Fitting a nanobody to the aromatic and charged surface of Sle1_047

A surface that mixes aromatic rings with charged side chains poses two chemical problems at once. A binder has to cover the rings closely enough to displace water, and it has to supply partners for the polar groups it buries along the way. This site on Sle1_047, a Streptomyces protein, is such a surface, with tyrosines, a tryptophan and several arginines spread over helices, loops and a strand. All structures and binding effects described here come from a model's predictions, and none is an experimental result.

The target sequence, possibly one domain of the protein, is: MPMTDGDNTNTTQDTAAKRLRDLHDYYLKHPVTGPTARRAPTTSASAPLSLATLDHIQSSVREVAEQTLAANPDAGRAPSRADAVYDWCRQQTEHADEIAQQRLESIEYRHYLEHAIRAGDTKVVRRHRCPSCGTAGLLWQQAMGRATCVNLHCARRNGGLSRSWTLAYLAYEHVAANASLKECAT

The starting nanobody is: QVQLVESGGGMVQPGGSLRLSCAASGFTSSFSSLSWVRRAPGKGPEWVSDIDTFFNSKYYADSVKGRFTISRDNAKNTLYLQMNSLKPEDTALYYCVKHESYGGRATESWGQGTQVTVSS

Co-folded model of the target and the binder:
Amino acid sequence: MPMTDGDNTNTTQDTAAKRLRDLHDYYLKHPVTGPTARRAPTTSASAPLSLATLDHIQSSVREVAEQTLAANPDAGRAPSRADAVYDWCRQQTEHADEIAQQRLESIEYRHYLEHAIRAGDTKVVRRHRCPSCGTAGLLWQQAMGRATCVNLHCARRNGGLSRSWTLAYLAYEHVAANASLKECAT
Amino acid sequence: QVQLVESGGGMVQPGGSLRLSCAASGFTSSFSSLSWVRRAPGKGPEWVSDIDTFFNSKYYADSVKGRFTISRDNAKNTLYLQMNSLKPEDTALYYCVKHESYGGRATESWGQGTQVTVSS
Repeated sequence: MPMTDGDNTNTTQDTAAKRLRDLHDYYLKHPVTGPTARRAPTTSASAPLSLATLDHIQSSVREVAEQTLAANPDAGRAPSRADAVYDWCRQQTEHADEIAQQRLESIEYRHYLEHAIRAGDTKVVRRHRCPSCGTAGLLWQQAMGRATCVNLHCARRNGGLSRSWTLAYLAYEHVAANASLKECAT
Repeated sequence: QVQLVESGGGMVQPGGSLRLSCAASGFTSSFSSLSWVRRAPGKGPEWVSDIDTFFNSKYYADSVKGRFTISRDNAKNTLYLQMNSLKPEDTALYYCVKHESYGGRATESWGQGTQVTVSS
């Protein structure tokens, strides 16, 4: 029996696909009609937490499929498994230009952050530095839907307003920085 | 050099509407985030809304959701804020702000602001 306490997850195992699969598996195990929850109405007047997670999964898959077709109109049919959509996108767009590929990578990384946050793992934003002041450890602000810089000096330079960043901005920065490192490595 | 010029402010009664515009120059095709920030009399700045130029994703503060709509016209390099169902609490100087990404650091450009006054 393999030991699990020494199996540290590395960054290549913590992916948008894995996070989406984990969300989907959680949804299947916790249906909205469970014994302690109100039965979902026959009309969609409100969305329980489980339905909001399903909507998130479906919207994520739809976005990847649409953006894949925008980059390659000859792309084949999207896979039936939701979590397979990211590998399919990479395969279908491997010959797209660099700007298109960076856009698709940014979507995938933004989805990674969104899937993690949907599952309650808000610590994923702490890996990122404030784009304005460089301070590490951004704090997720659920009510704003943004990652906030906690550096008070940074806020004072912004008229007293704590700087905050969308997940889209952080994803773009992440992918752009990695592309720059690859250019220098040649 | 990025230059941002706001317009469309004015005086309106509660329940009225205004459309703010931000004409921008010096834009590149790189990632940017275009924001509306407001400063009410005697208060610190408050973020209102933004839109990014990469995904065209739109975000709103809770206090304005359902009443304000952000949009942009890429051909005219113009950012808009449609403000409906205005309340006296919306009275403020409204700024257009642009954040651009340059190699992992953001740069910021602020407009001069346009005054919105909501009163009876």

Numbering runs sequentially along each chain and follows no antibody scheme. Each trial makes one or more replacements in the template, meaning the best binder so far.

At the start, binder F31 in CDR1 lies against the target's helical Y169 and Y172. In CDR2, binder F54 and F55 meet the target helix that carries R103 and I107, while binder D50 pairs with target R146. CDR3 reaches the target's loop residues P131, R163 and W165.

Trial 1 combines E100F and A106S in CDR3, and the result is a large predicted loss. In the template, binder E100 only grazes target Y169, while binder A106 rests on target P131 and W165 and shares a backbone hydrogen bond with that proline. The model cannot place the variant reliably, so its contacts are unknown, and neither replacement can be blamed alone.

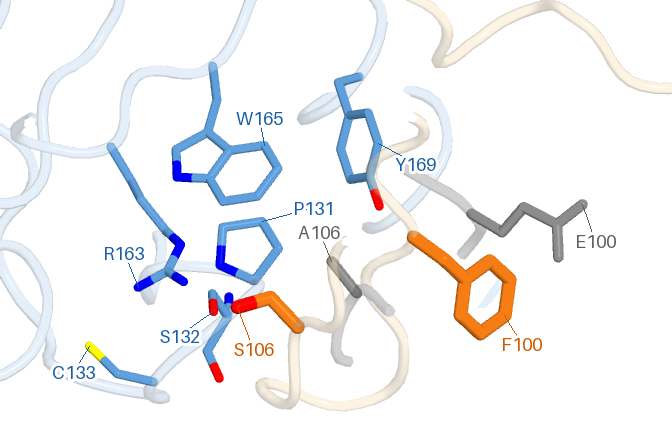
A106S and E100F are laid onto the earlier pose near target P131, W165 and Y169, with old side chains gray, new ones orange and target residues blue. Dashes in these pictures mark polar contacts in a single prediction; a bond that most other predictions lack is treated as absent in the text.

Trial 2, F55P, gives a far poorer predicted binder. The binder's phenylalanine spans target S106, I107, R110 and A168, and with proline no dependable pose emerges. Proline removes the broad ring and restricts the backbone, and either change could unseat CDR2.

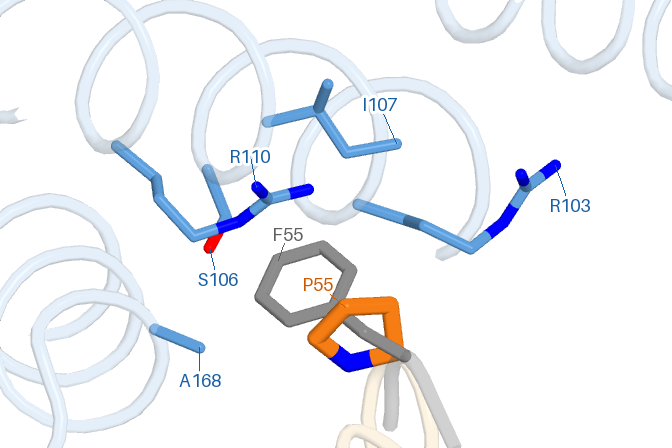
F55P is shown with target R103, S106, I107, R110 and A168.

Trial 3 makes S33N in CDR1, which is predicted to weaken binding greatly. The binder's small serine sits against target Y169. The larger amide may be hard to accommodate in this template, but the variant has no trustworthy pose to confirm that. The starting design remains the template.

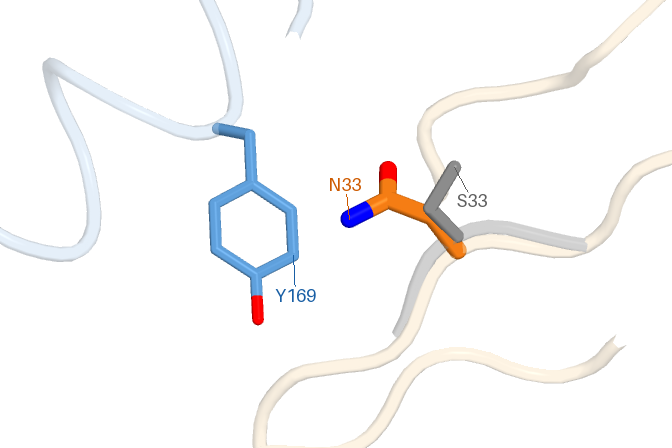
S33N is laid onto the earlier pose beside target Y169.

Trial 4 brings together S57T, Y102S and A106S, for a predicted gain. Binder position 57 has no stable contact before or after, and position 102 goes from none to a light touch on target E173. Binder S106 keeps the alanine's contacts and adds packing and a hydrogen bond with target Y169, which binder S101 now also lies against. Fuller coverage of that tyrosine may help, though the credit cannot be divided. All three replacements enter the template.

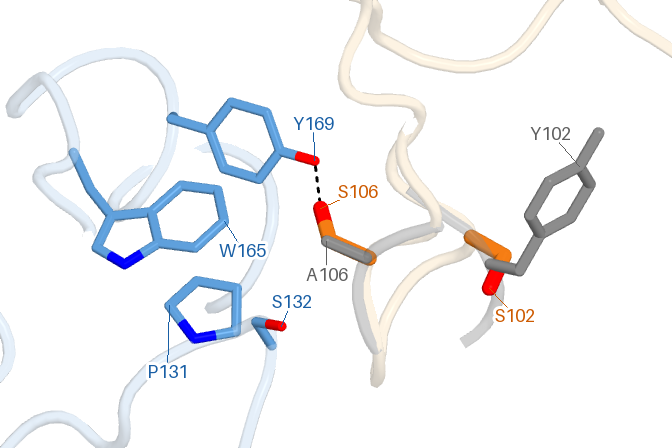
A106S and Y102S appear with target P131, S132, W165 and Y169.

Trial 5 makes F31A, F54W and S106W, and the variant is much less likely to bind, by the model. In the template, binder F31 covers target A168, Y169 and Y172, binder F54 meets target R103 and Y172, and binder S106 fits against target P131, W165 and Y169. No convincing pose remains. Removing one ring could leave a gap, and adding two tryptophans could crowd the interface.

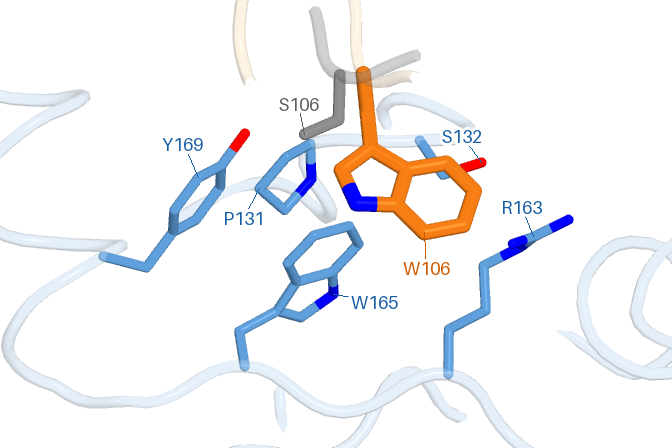
S106W is shown among target P131, R163, W165 and Y169.

Trial 6, F54E, brings a large predicted loss. Binder F54 lies against target R103 and Y172, and its backbone hydrogen bonds to the arginine. Glutamate might seem a natural partner for arginine, yet the model finds no reliable placement. The likely lesson is that this arginine serves as a packing surface, for which a ring is better suited than an opposite charge.

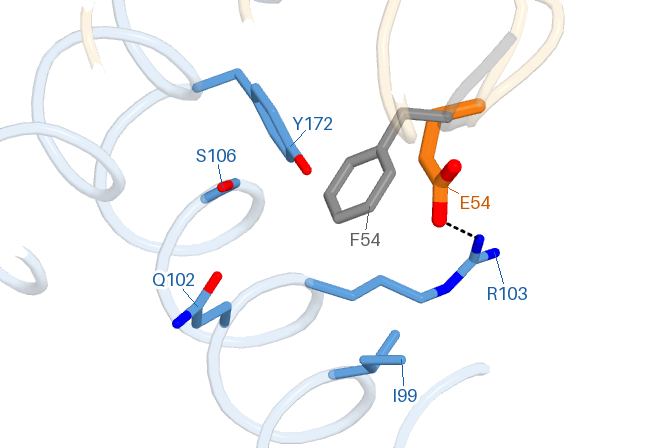
F54E is shown near target Q102, R103, S106 and Y172.

Trial 7 makes T107K in CDR3 and is predicted to strengthen binding. Neither side chain holds a steady contact with the target. Nearby, however, binder S102 gains a backbone hydrogen bond to target E173, and binder R105 gains packing on target C133 and a hydrogen bond to its backbone, while binder F55 loses touch with target S106. The effect is probably indirect, perhaps through the shape of the loop. The template takes K107.

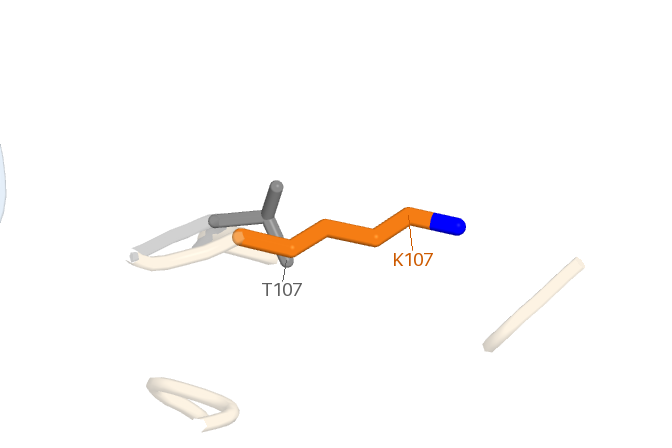
T107K is shown with no target residue close enough to draw.

Trial 8 combines F55Q, E100I and R105F, giving a poorer predicted binder. Binder Q55 keeps the ring's contacts with target I107 and A168, trades target R103 for S106, and hydrogen bonds to target R110 and the A168 backbone. Binder I100 lacks the glutamate's backbone hydrogen bond to target Y169, and binder F105 gives up the arginine's bonds to the backbone of target S132 and C133. The pose shifts, and binder S102 also loses its bond to target E173. The new CDR2 contacts may fail to offset what CDR3 gives up, although no replacement is tested alone.

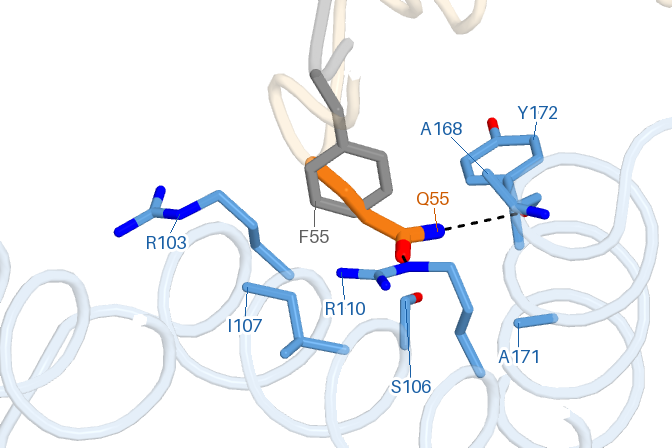
F55Q appears with target R103, S106, I107, R110 and A168.

Trial 9, S106A, makes the design more likely to bind, by the model. The restored alanine drops the hydrogen bond to target Y169, keeps the backbone bond and packing with target P131, and regains contact with target W165. A methyl group plausibly suits this nonpolar niche better than a hydroxyl that must shed its water. The serine may therefore have been a passenger in trial 4. Alanine is carried forward.

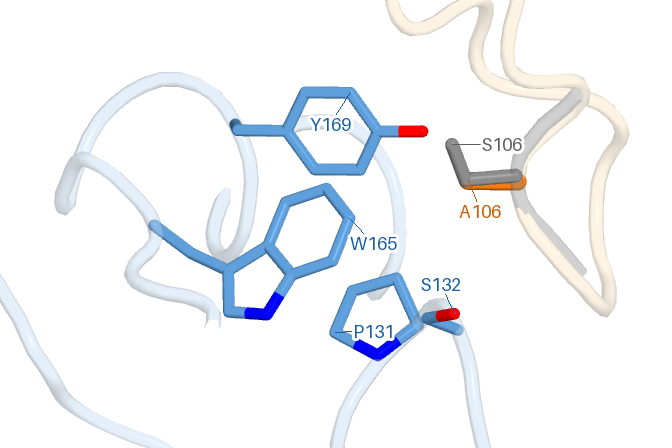
S106A is shown with target P131, S132, W165 and Y169.

Trial 10 pairs F31M with E108H, and the predicted loss is large. The template sets binder F31 against target A168, Y169 and Y172, and binder E108 forms a salt bridge with target R163. The variant cannot be placed with confidence. Methionine lacks the flat ring and histidine lacks the negative charge, so either could be responsible.

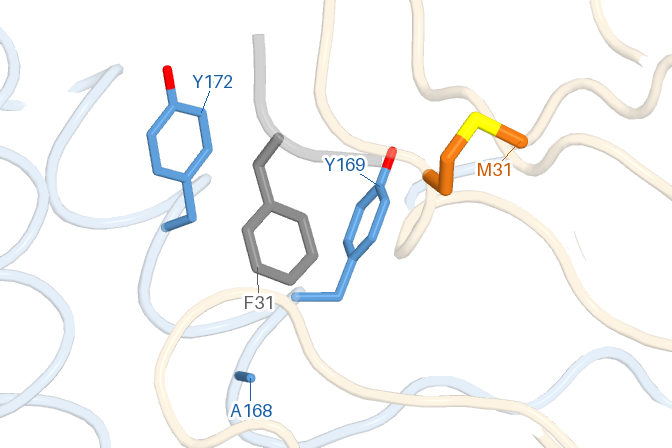
F31M is laid onto the earlier pose beside target A168, Y169 and Y172.

Trial 11 pairs S33N with F54Y and yields a better predicted binder. Binder N33 lies against target Y169, as the serine does. Binder Y54 preserves the phenylalanine's contacts and adds a hydrogen bond to the backbone of target R103. Next door, binder F55 exchanges target R103 for S106 and R110. Since S33N alone is a large predicted loss in trial 3, the tyrosine is a tempting explanation, but the template has changed and F54Y is not isolated. Tolerance for asparagine apparently depends on its surroundings. Both replacements are kept.

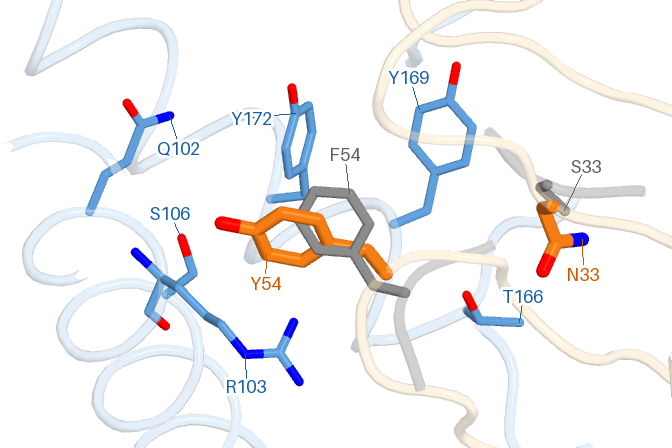
F54Y and S33N appear with target R103, T166, Y169 and Y172.

Trial 12 makes F31L, D50W and R105P, which together are predicted to weaken binding sharply. Binder R105 only brushes target P131 and S132 in this template, whereas binder F31 covers the target's tyrosine pair and binder D50 forms the salt bridge with target R146 and touches T166. With no credible new pose, the lost ring, the bulky substitute for an acid and the stiffened loop all remain possible causes.

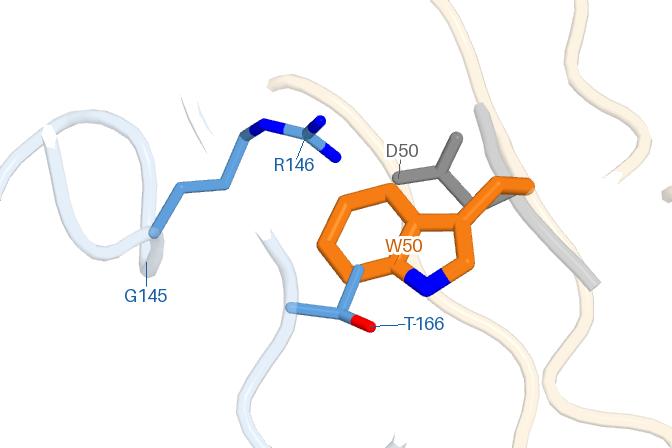
D50W is laid onto the earlier pose near target G145, R146 and T166.

Trial 13, Y54S with K107T, produces a much poorer predicted binder. Serine cannot reproduce the ring's packing on target R103 and Y172, and the model settles on no clear pose. Binder K107 has no stable contact, but replacing it reverses the predicted gain of trial 7, so both changes may contribute.

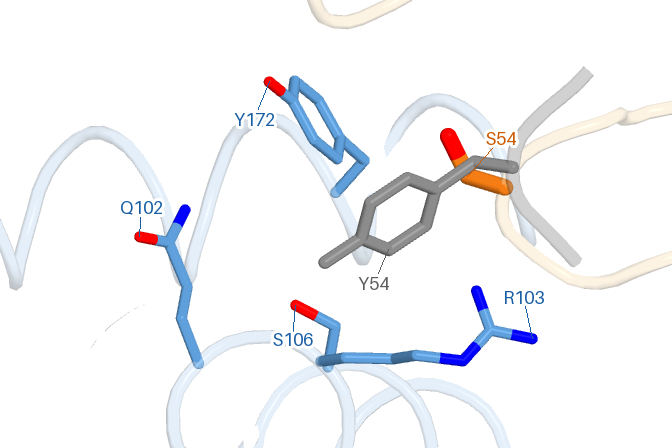
Y54S is laid onto the earlier pose near target Q102, R103, S106 and Y172.

Trial 14 makes H99Q in CDR3, a predicted gain. The histidine contacts only target W165. Glutamine retains that contact, reaches target Y169, and hydrogen bonds to target R146 and the backbone of S164. Binder S101 also gains a backbone hydrogen bond to target Y169. A flexible, neutral amide can donate and accept hydrogen bonds at once, which seems to suit this polar spot. Q99 joins the template.

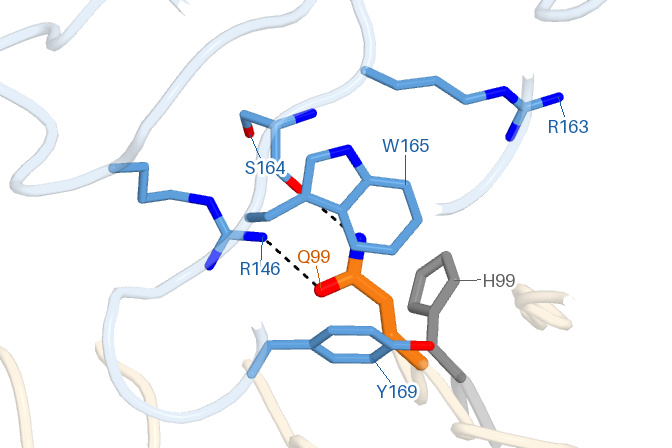
H99Q is shown among target R146, S164, W165 and Y169.

Trial 15 combines D50H and Y59V, leaving the design far less likely to bind, by the model. Both template residues touch target T166, with binder D50 also pairing with target R146 and binder Y59 hydrogen bonding to the backbone of target A168. The variant has no reliable pose. Histidine removes the negative charge and valine has neither the reach nor the hydroxyl of tyrosine, but their effects cannot be separated.

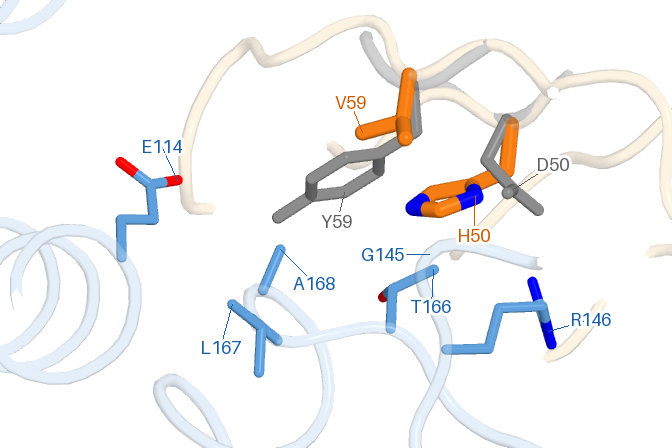
Y59V and D50H are laid onto the earlier pose near target R146, T166, L167 and A168.

Trial 16, Q99R, results in a large predicted loss. The arginine keeps none of the glutamine's contacts with target R146, S164, W165 and Y169, and forms no lasting ones of its own. The pose shifts, separating binder W47 from target M144, binder D50 from target T166 and binder T57 from target R110. A long, positive side chain probably fits badly so close to target R146. The template keeps glutamine.

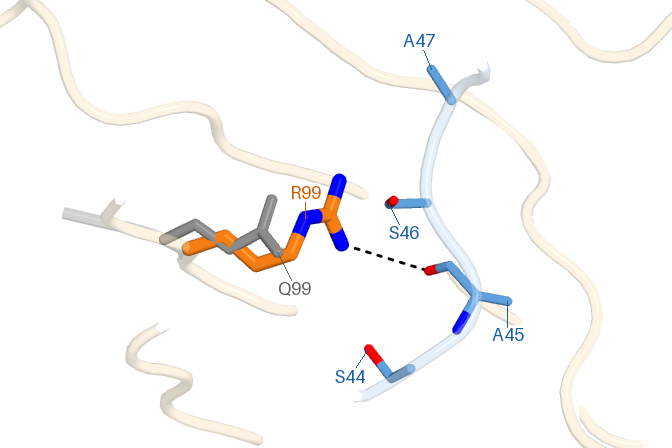
Q99R is shown with the old binder laid onto the new pose, near target S44, A45, S46 and A47.

The best design overall is the one from trial 14, a far better predicted binder than the start, with a confidently modelled interface. It carries S33N, F54Y, S57T, H99Q, Y102S and T107K.

Its sequence is: QVQLVESGGGMVQPGGSLRLSCAASGFTSSFSNLSWVRRAPGKGPEWVSDIDTYFNTKYYADSVKGRFTISRDNAKNTLYLQMNSLKPEDTALYYCVKQESSGGRAKESWGQGTQVTVSS

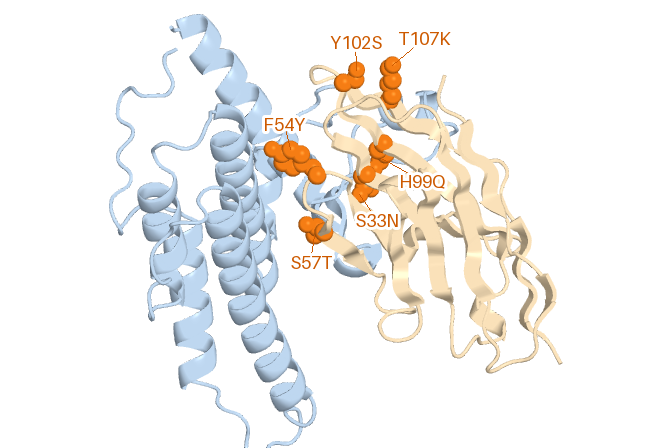
The whole final complex shows the target in pale blue and the binder in pale orange, with side chains that differ from the start as orange spheres.

The predictions favor a binder that lays aromatic rings over the target's helices. Binder F31 covers target Y169 and Y172, binder Y54 meets target R103 and Y172, and binder F55 spans target I107, R110 and A168. Single replacements support the rings at 54 and 55, while the case for 31 rests on combined changes.

Around these rings, the favored design answers target R146 and R163 with the binder's acids D50 and E108, although neither is tested alone. It places a neutral glutamine at binder position 99 to link target R146 and S164, and a small alanine at 106 against target P131 and W165. Binder Y59 and S101 add hydrogen bonds, and the binder's framework residues P45 and W47 add packing. Lysine is preferred to threonine at binder position 107 despite making no steady contact.

The predictions argue against glutamate at binder position 54, proline at 55 and arginine at 99, and against combinations that strip away the interface's rings or salt bridges. Asparagine at 33 calls for caution, since the model accepts it in one setting and rejects it in another.